A binder at this site on a DUF6911 family protein from Pseudomonas faces a mixed chemical problem. The surface is built largely of strands, with exposed backbone groups and hydrophobic side chains lying among charges of both signs, and whatever covers it has to compensate for the water it displaces.

The target sequence: MTVRVCQKILLGAWRKICQGEKVMLIGGFILDPEQGRLQIPIVKSPTEEDVENTIRRYACYDGIIALSIVPEPDCGPRELKVHMDSQIFFLMLSHNLECGDIDVKTISNKCAGAEMVDILGDRYPARSMTKDLNFICSCFKEFLRDGNVSESSLIIS

The starting design, an 87-residue minibinder: QGLRFRFSRRDYLETLRRFVAFAPRFGIDPRYAKRIIRYLFVKRVKEGYLTLEAIRAYLRSDGFFTEEQAEDEREVAEFLLRLFNEL

The predicted pose of the binder on its target:
């Protein structure tokens, strides 16, 4: 079933189903040198303590933690994700735009240099990254609380 | 402002649907498939293009495929490249 057909034919019914209670999920995976990907246990409707504990427990590994809104909203913020590599953190905030696009924001770290950094097999500017785990926890708690992270909160100066 | 990436949700959902249908024969579950596709859309916007080598490098960094599974890795990467070239 194509997305176009599903959204057109079932739009009314889909919206009624999606207008039910929205919840958040936190989960992800870590990379183990011997076992490969290991799932981070999913926590449905996490508390701030759940979010903090998940991030602090797994941040020493390489991998990904994501806090997602379920069901996926038609418009607006949908997911906050951190990529973790050698205790360097690359944060992505995803929005569904009204025009039909997905927009992904990253952090702006004014304290970082101009070099490029490898994170999970790809190169990005160091200015999009941080080593500050407390900052990452703060962004995730803001997303949990508000359903978004403000643009000013994504700036490290 | 930090880096920003923007891409079509329609293209993303259709590409994801096709990869999810393909992926189970390689042990790739839908949540992991979603991660792969979203990453590659961001990568494509970042670089302006995707190459087979870039996709393979990503799959290797994830640790999903072992060295013994290099042919499976290649087959998955080639399928992914075809999906994105059809956009």
């Amino acid at each position: 079933m194509t997305v176009r057909v599903c959204q057109k034919i079932l739009l009314g019914a889909w919206r009624k189903i999606c207008q039910g209670e929205k919840v958040m999920l936190i989960g992800g995976f870590i990379l183990d040198p011997e076992q490969g990907r290991l799932q981070i246990p999913i926590v449905k409707s996490p508390t701030e303590e759940d979010v903090e504990n998940t991030i602090r427990r797994y941040a020493c590994y390489d991998g990904i933690i994501a806090l997602s809104i379920v069901p996926e909203p038609d418009c607006g913020p949908r997911e906050l994700k951190v990529h973790m590599d050698s205790q360097i953190f690359f944060l992505m905030l995803s929005h569904n735009l009204e025009c039909g696009d997905i927009d992904v924001k990253t952090i702006s770290n004014k304290c970082a240099g101009a070099e490029m950094v490898d994170i999970l097999g790809d190169r990005y500017p160091a200015r999009s990254m941080t080593k500050d785990l407390n900052f990452i926890c703060s962004c995730f708690k803001e997303f949990l609380r508000d359903g978004n992270v403000s643009e000013s909160s994504l700036i490290i100066s | 402002q930090g880096l920003r990436f923007r891409f079509s949700r329609r293209d993303y959902l259709e590409t994801l649907r096709r990869f999810v249908a393909f992926a189970p024969r390689f042990g790739i579950d839908p949540r992991y498939a979603k991660r792969i596709i979203r990453y590659l859309f961001v990568k494509r916007v970042k670089e302006g293009y995707l190459t087979l080598e870039a996709i393979r490098a990503y799959l290797r960094s994830d640790g999903f495929f072992t060295e013994e599974q290099a042919e499976d890795e290649r087959e998955v990467a080639e399928f992914l490249l075809r999906l994105f070239n059809e956009l």

All structures here were predicted, and the binding outcomes were computed from them, not measured. In the starting model, the binder's first strand paired with the target's backbone from Ile102 to Thr106, while its second and third helices lay near the target's Phe29, Arg37, Leu120 and Asp122. Each mutant carried one swap and was compared with the baseline, the best design up to that point.

## Alanine in place of Val42

Val42, in the binder's second helix, only grazed the target's Met92, Val104 and Tyr124. With alanine there, the binder was predicted to bind less strongly, and valine stayed. The mutant could not be placed reliably on the target, so there were no new contacts to inspect. Valine may have filled space that mattered to the interface or the binder's fold.

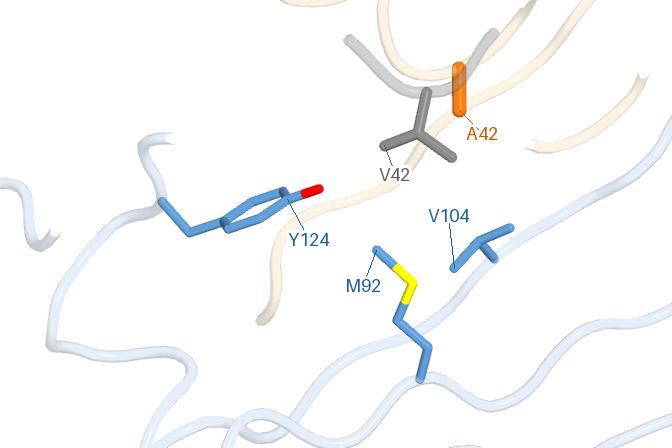
Alanine (orange) in place of the binder's Val42 (gray), with the target's Met92, Val104 and Tyr124 in blue. These views use one predicted model apiece and draw its polar contacts as dashes; only those that persist from model to model count as bonds in the text.

## Serine in place of Leu3

Leu3, in the loop before the binder's first strand, rested against the target's Pro125 and hydrogen-bonded through its backbone to Thr106. The predicted effect of serine on binding was negative, so the swap was dropped. This complex was also too uncertain to read. Serine offers the same backbone groups, which suggests that leucine's hydrophobic side chain helped hold this end down.

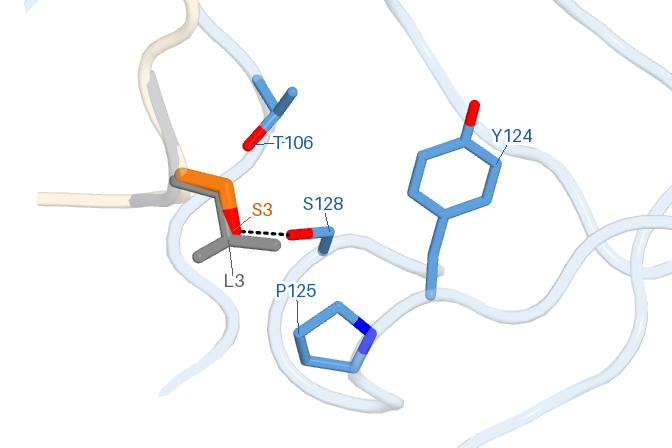
Serine in place of Leu3, with the target's Thr106, Tyr124, Pro125 and Ser128.

## Arginine in place of Ser8

Ser8, in the first strand, brushed the target's Gly100 and Asp101. In terms of computed binding, arginine was neither a gain nor a loss, and serine was retained. Arginine made the same marginal contacts, with no salt bridge to Asp101. The binder's neighbouring Arg9 traded its bridge to the target's Glu72 for contacts with Asp74, perhaps an even exchange.

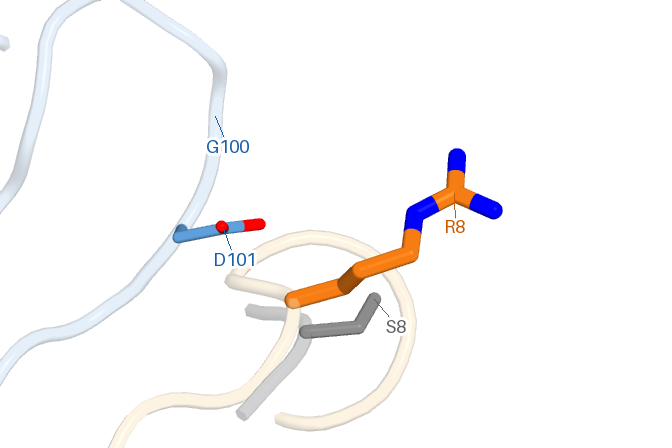
Arginine in place of Ser8, beside the target's Gly100 and Asp101.

## Histidine in place of Asp62

The binder's Asp62, in the third helix, scarcely reached the target's Phe29, Leu31 and Arg37. The bottom line on histidine was greatly improved predicted binding, and this mutant became the baseline. His62 lay against the target's Phe29 and Leu120 and hydrogen-bonded to the Leu120 backbone, while its own backbone bonded to Arg37. A ring probably suited this hydrophobic patch better than a carboxylate, which is costly to strip of water.

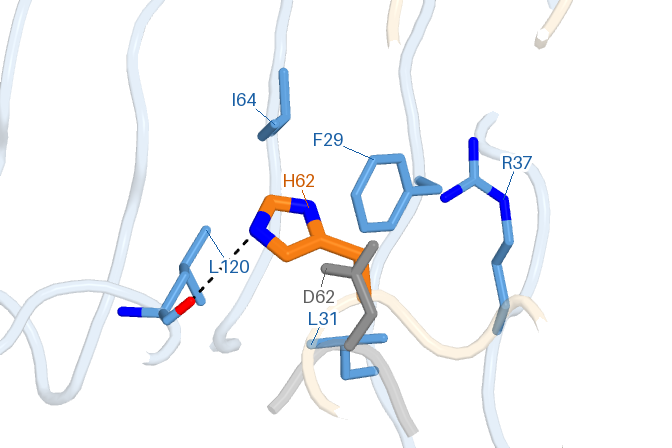
Histidine in place of the binder's Asp62, among the target's Phe29, Leu31, Arg37, Ile64 and Leu120.

## Leucine in place of Phe5

Phe5, in the first strand, paired its backbone with the target's Val104 and set its ring against Val104 and Tyr124. Given leucine instead, the binder was expected to bind far less strongly, so phenylalanine stayed. The backbone bond survived, but the side-chain packing disappeared. Elsewhere, the binder's Leu3 shifted from the target's Pro125 to Tyr124, and its Arg9 lost the bridge to Glu72. Leucine apparently lacked the reach and flat face needed here.

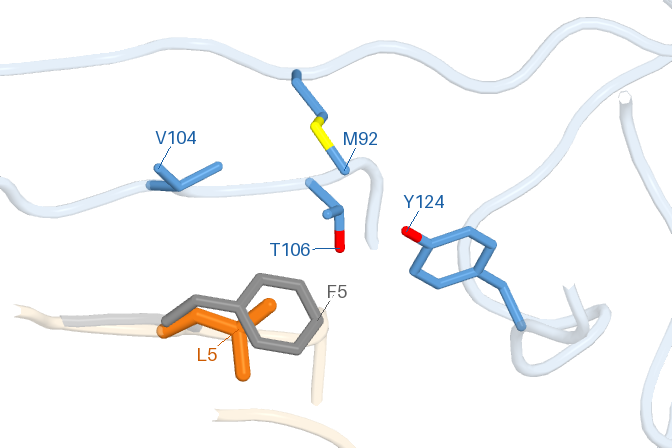
Leucine in place of Phe5, with the target's Met92, Val104, Thr106 and Tyr124.

## Tyrosine in place of Lys43

Lys43, in the second helix, lay against the target's Asp122 and formed a salt bridge with it. Tyrosine had a negative effect on modelled binding and was set aside. It still touched Asp122, but a neutral ring cannot make an ion pair, and that loss was the likely cost.

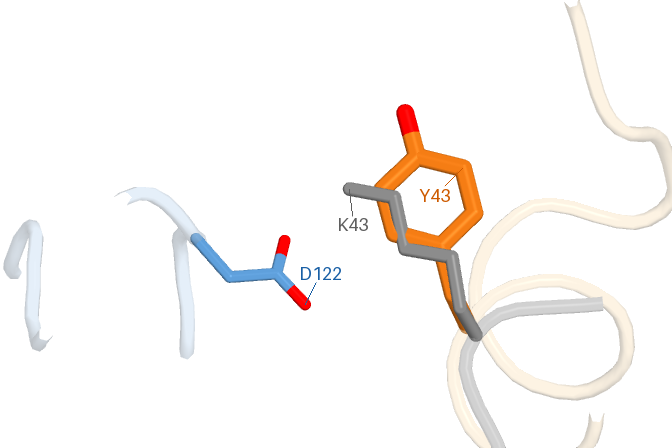
Tyrosine in place of Lys43, beside the target's Asp122.

## Leucine in place of Val42

This swap enlarged the binder's Val42, with its light contacts to the target's Met92, Val104 and Tyr124. For predicted binding, leucine was a step backward from the baseline, and valine again stayed. Leucine did pack against Met92 and Val104, so the contacts alone did not explain the result. Since alanine also fared worse, the position may have needed valine's particular size and branching.

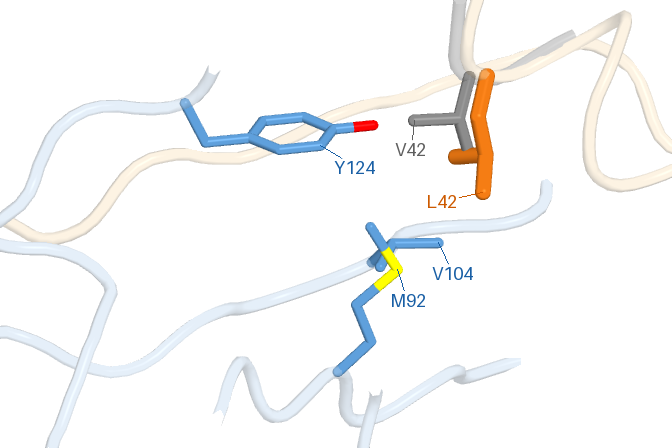
Leucine in place of Val42, with the target's Met92, Val104 and Tyr124.

## Arginine in place of Ser61

Ser61, in the third helix, hydrogen-bonded to the backbone of the target's Leu120. The computed verdict on arginine was improved binding, and it joined His62 in the baseline. Arg61 kept that bond, packed against the target's Leu120 and Gly121, and formed a salt bridge with Asp85. Other contacts moved too: the binder's Phe5 reached the target's Met92, while its Lys46 lost a bridge to Asp122. Either the added packing or the charge could have helped, and this mutant alone could not separate them.

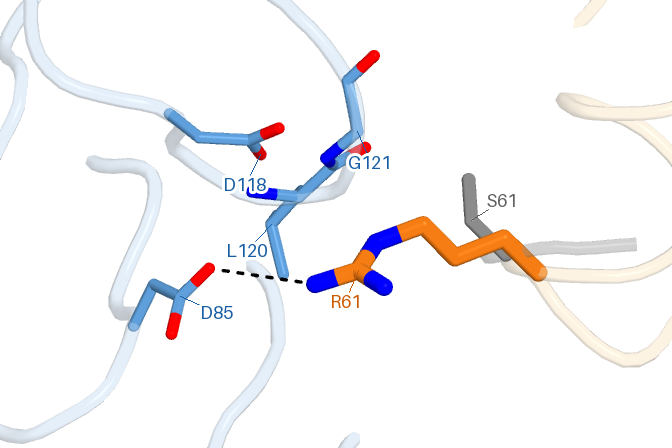
Arginine in place of Ser61, with the target's Asp85, Asp118, Leu120 and Gly121.

## Serine in place of Phe64

Phe64, in a binder loop, leaned on the target's Arg37. With serine there, the binder was predicted to bind about as strongly, and the baseline was unchanged. Serine made no lasting contact, while the binder's Tyr32 came to rest on Arg37. The ring at position 64 therefore seemed dispensable, possibly because another could stand in.

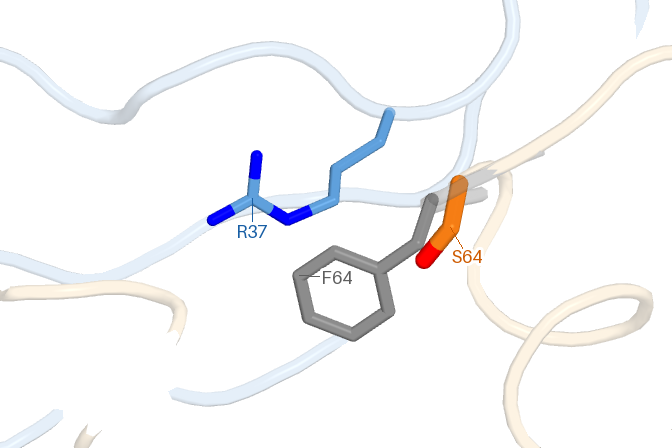
Serine in place of Phe64, near the target's Arg37.

## Glutamate in place of Arg35

Arg35, in the second helix, packed against the target's Phe29 but brought its positive charge close to the target's Arg37. The predicted effect of glutamate was strongly positive, and it was carried forward with Arg61 and His62. Glu35 gave up the Phe29 packing and formed a salt bridge with Arg37. Replacing a repulsive charge with a complementary one probably accounted for the gain.

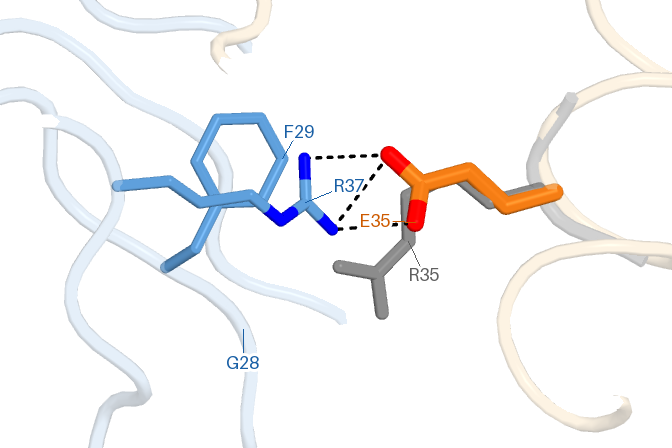
Glutamate in place of Arg35, with the target's Gly28, Phe29 and Arg37.

## Histidine in place of Tyr39

Tyr39, a turn further along that helix, both packed against and hydrogen-bonded to the target's Asp122. In terms of modelled binding, histidine came out about level with the baseline, so tyrosine remained. His39 lost the packing but preserved the hydrogen bond, suggesting that a smaller polar ring was enough.

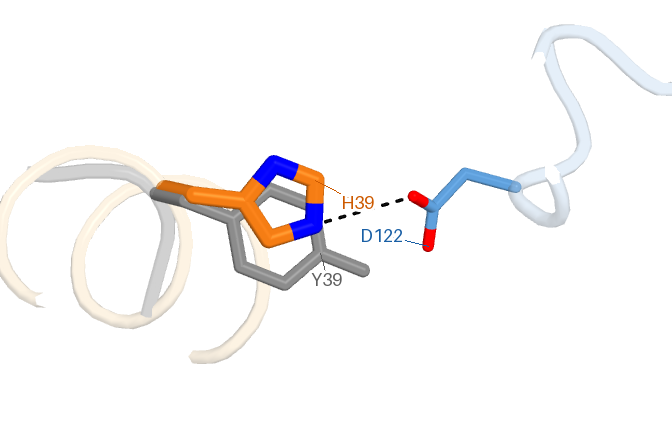
Histidine in place of Tyr39, beside the target's Asp122.

## Tyrosine in place of Phe64

This swap added a hydroxyl to the binder's Phe64, the loop ring resting on the target's Arg37. The upshot was that predicted binding was essentially unaffected, and phenylalanine was kept. Tyr64 retained the packing and added a hydrogen bond to Arg37, which may merely have replaced one to water. As with serine, the position seemed to matter little.

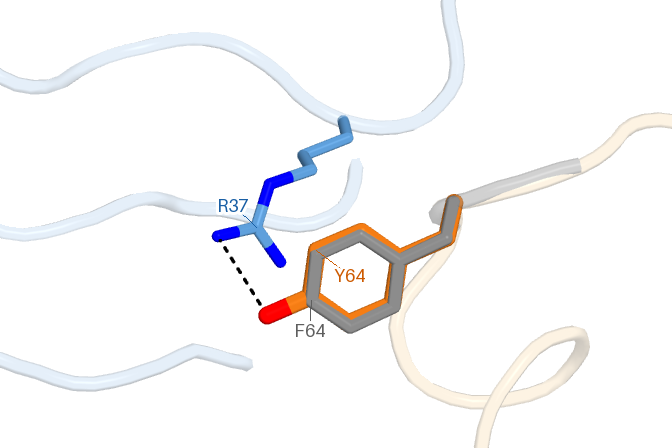
Tyrosine in place of Phe64, near the target's Arg37.

## Leucine in place of Arg61

In this baseline, the binder's Arg61 touched the target's Leu120 and formed salt bridges with the target's Asp62 and Asp85. Carrying leucine instead, the binder was expected to bind about as strongly, and arginine stayed. Leu61 lost the bridges but still packed against Leu120. That shared contact, more than charge, was the likelier source of arginine's advantage over serine.

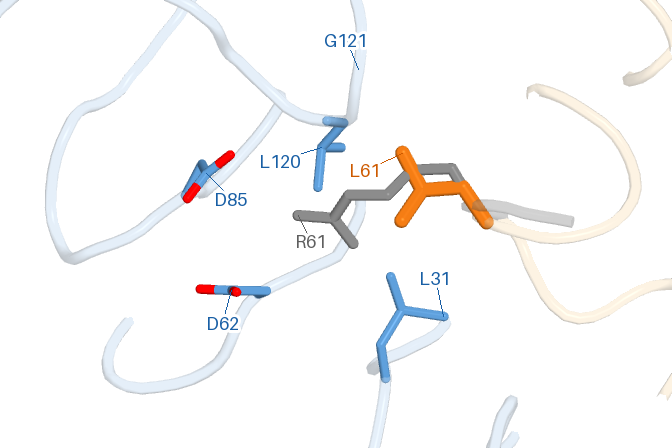
Leucine in place of Arg61, with the target's Leu31, Asp62, Asp85, Leu120 and Gly121.

## Aspartate in place of Glu35

Here the binder's Glu35, salt-bridged to the target's Arg37, was shortened by one methylene. The computed effect on binding was neutral, leaving glutamate in the baseline. Asp35 only just reached Arg37, and the bridge was gone. The large gain over arginine thus probably came from removing the repulsion, perhaps aided by longer-range attraction, more than from a precise ion pair.

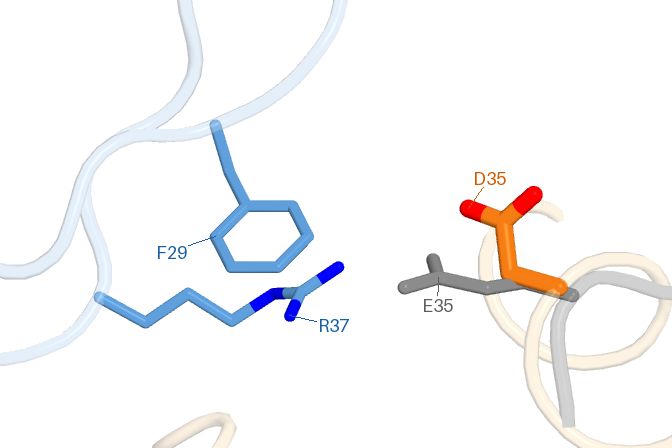
Aspartate in place of Glu35, with the target's Phe29 and Arg37.

## Tyrosine in place of His62

The binder's His62 sat against the target's Phe29 and Leu120, with hydrogen bonds to Arg37 and the Leu120 backbone. For predicted binding, tyrosine was neither an advance nor a setback, and histidine was retained. Tyr62 kept the packing and its backbone bond to Arg37, and reached the target's Ile64, but lost the bond to Leu120. An aromatic ring on this patch appeared to be the useful common feature.

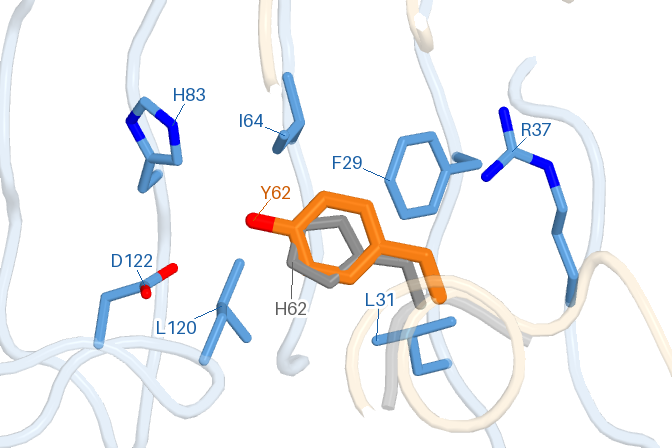
Tyrosine in place of His62, among target residues including Phe29, Arg37, Ile64 and Leu120.

## What the target wants from a binder

The best design carried glutamate in place of Arg35, arginine in place of Ser61 and histidine in place of Asp62. It was predicted to bind far better than the start, with a confidently modelled interface.

Its sequence: QGLRFRFSRRDYLETLRRFVAFAPRFGIDPRYAKEIIRYLFVKRVKEGYLTLEAIRAYLRRHGFFTEEQAEDEREVAEFLLRLFNEL

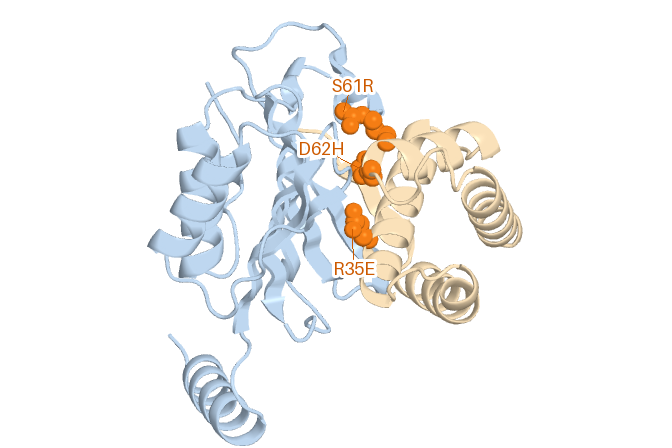
The final complex, with the target in pale blue, the binder in pale orange and the side chains that differ from the start as orange spheres.

The predictions favored a binder strand paired along the target's Ile102 to Thr106, supported by a hydrophobic Leu3 and especially an aromatic Phe5. In the second helix, they favored valine at 42, a positive charge at 43 facing the target's Asp122, and an acid of either length at 35 facing its Arg37. In the third helix, they favored a side chain at 61 large enough to pack on the target's Leu120, and an aromatic ring at 62 against its Phe29 and Leu120. Binder positions 8, 39 and 64 tolerated the swaps tried.

The choices to avoid, by these predictions, were a positive charge at binder position 35, aspartate at 62, serine at 3 or 61, loss of the ring at 5 or the charge at 43, and either alanine or leucine at 42. Matching shape and local charge generally seemed to count for more than adding another hydrogen bond.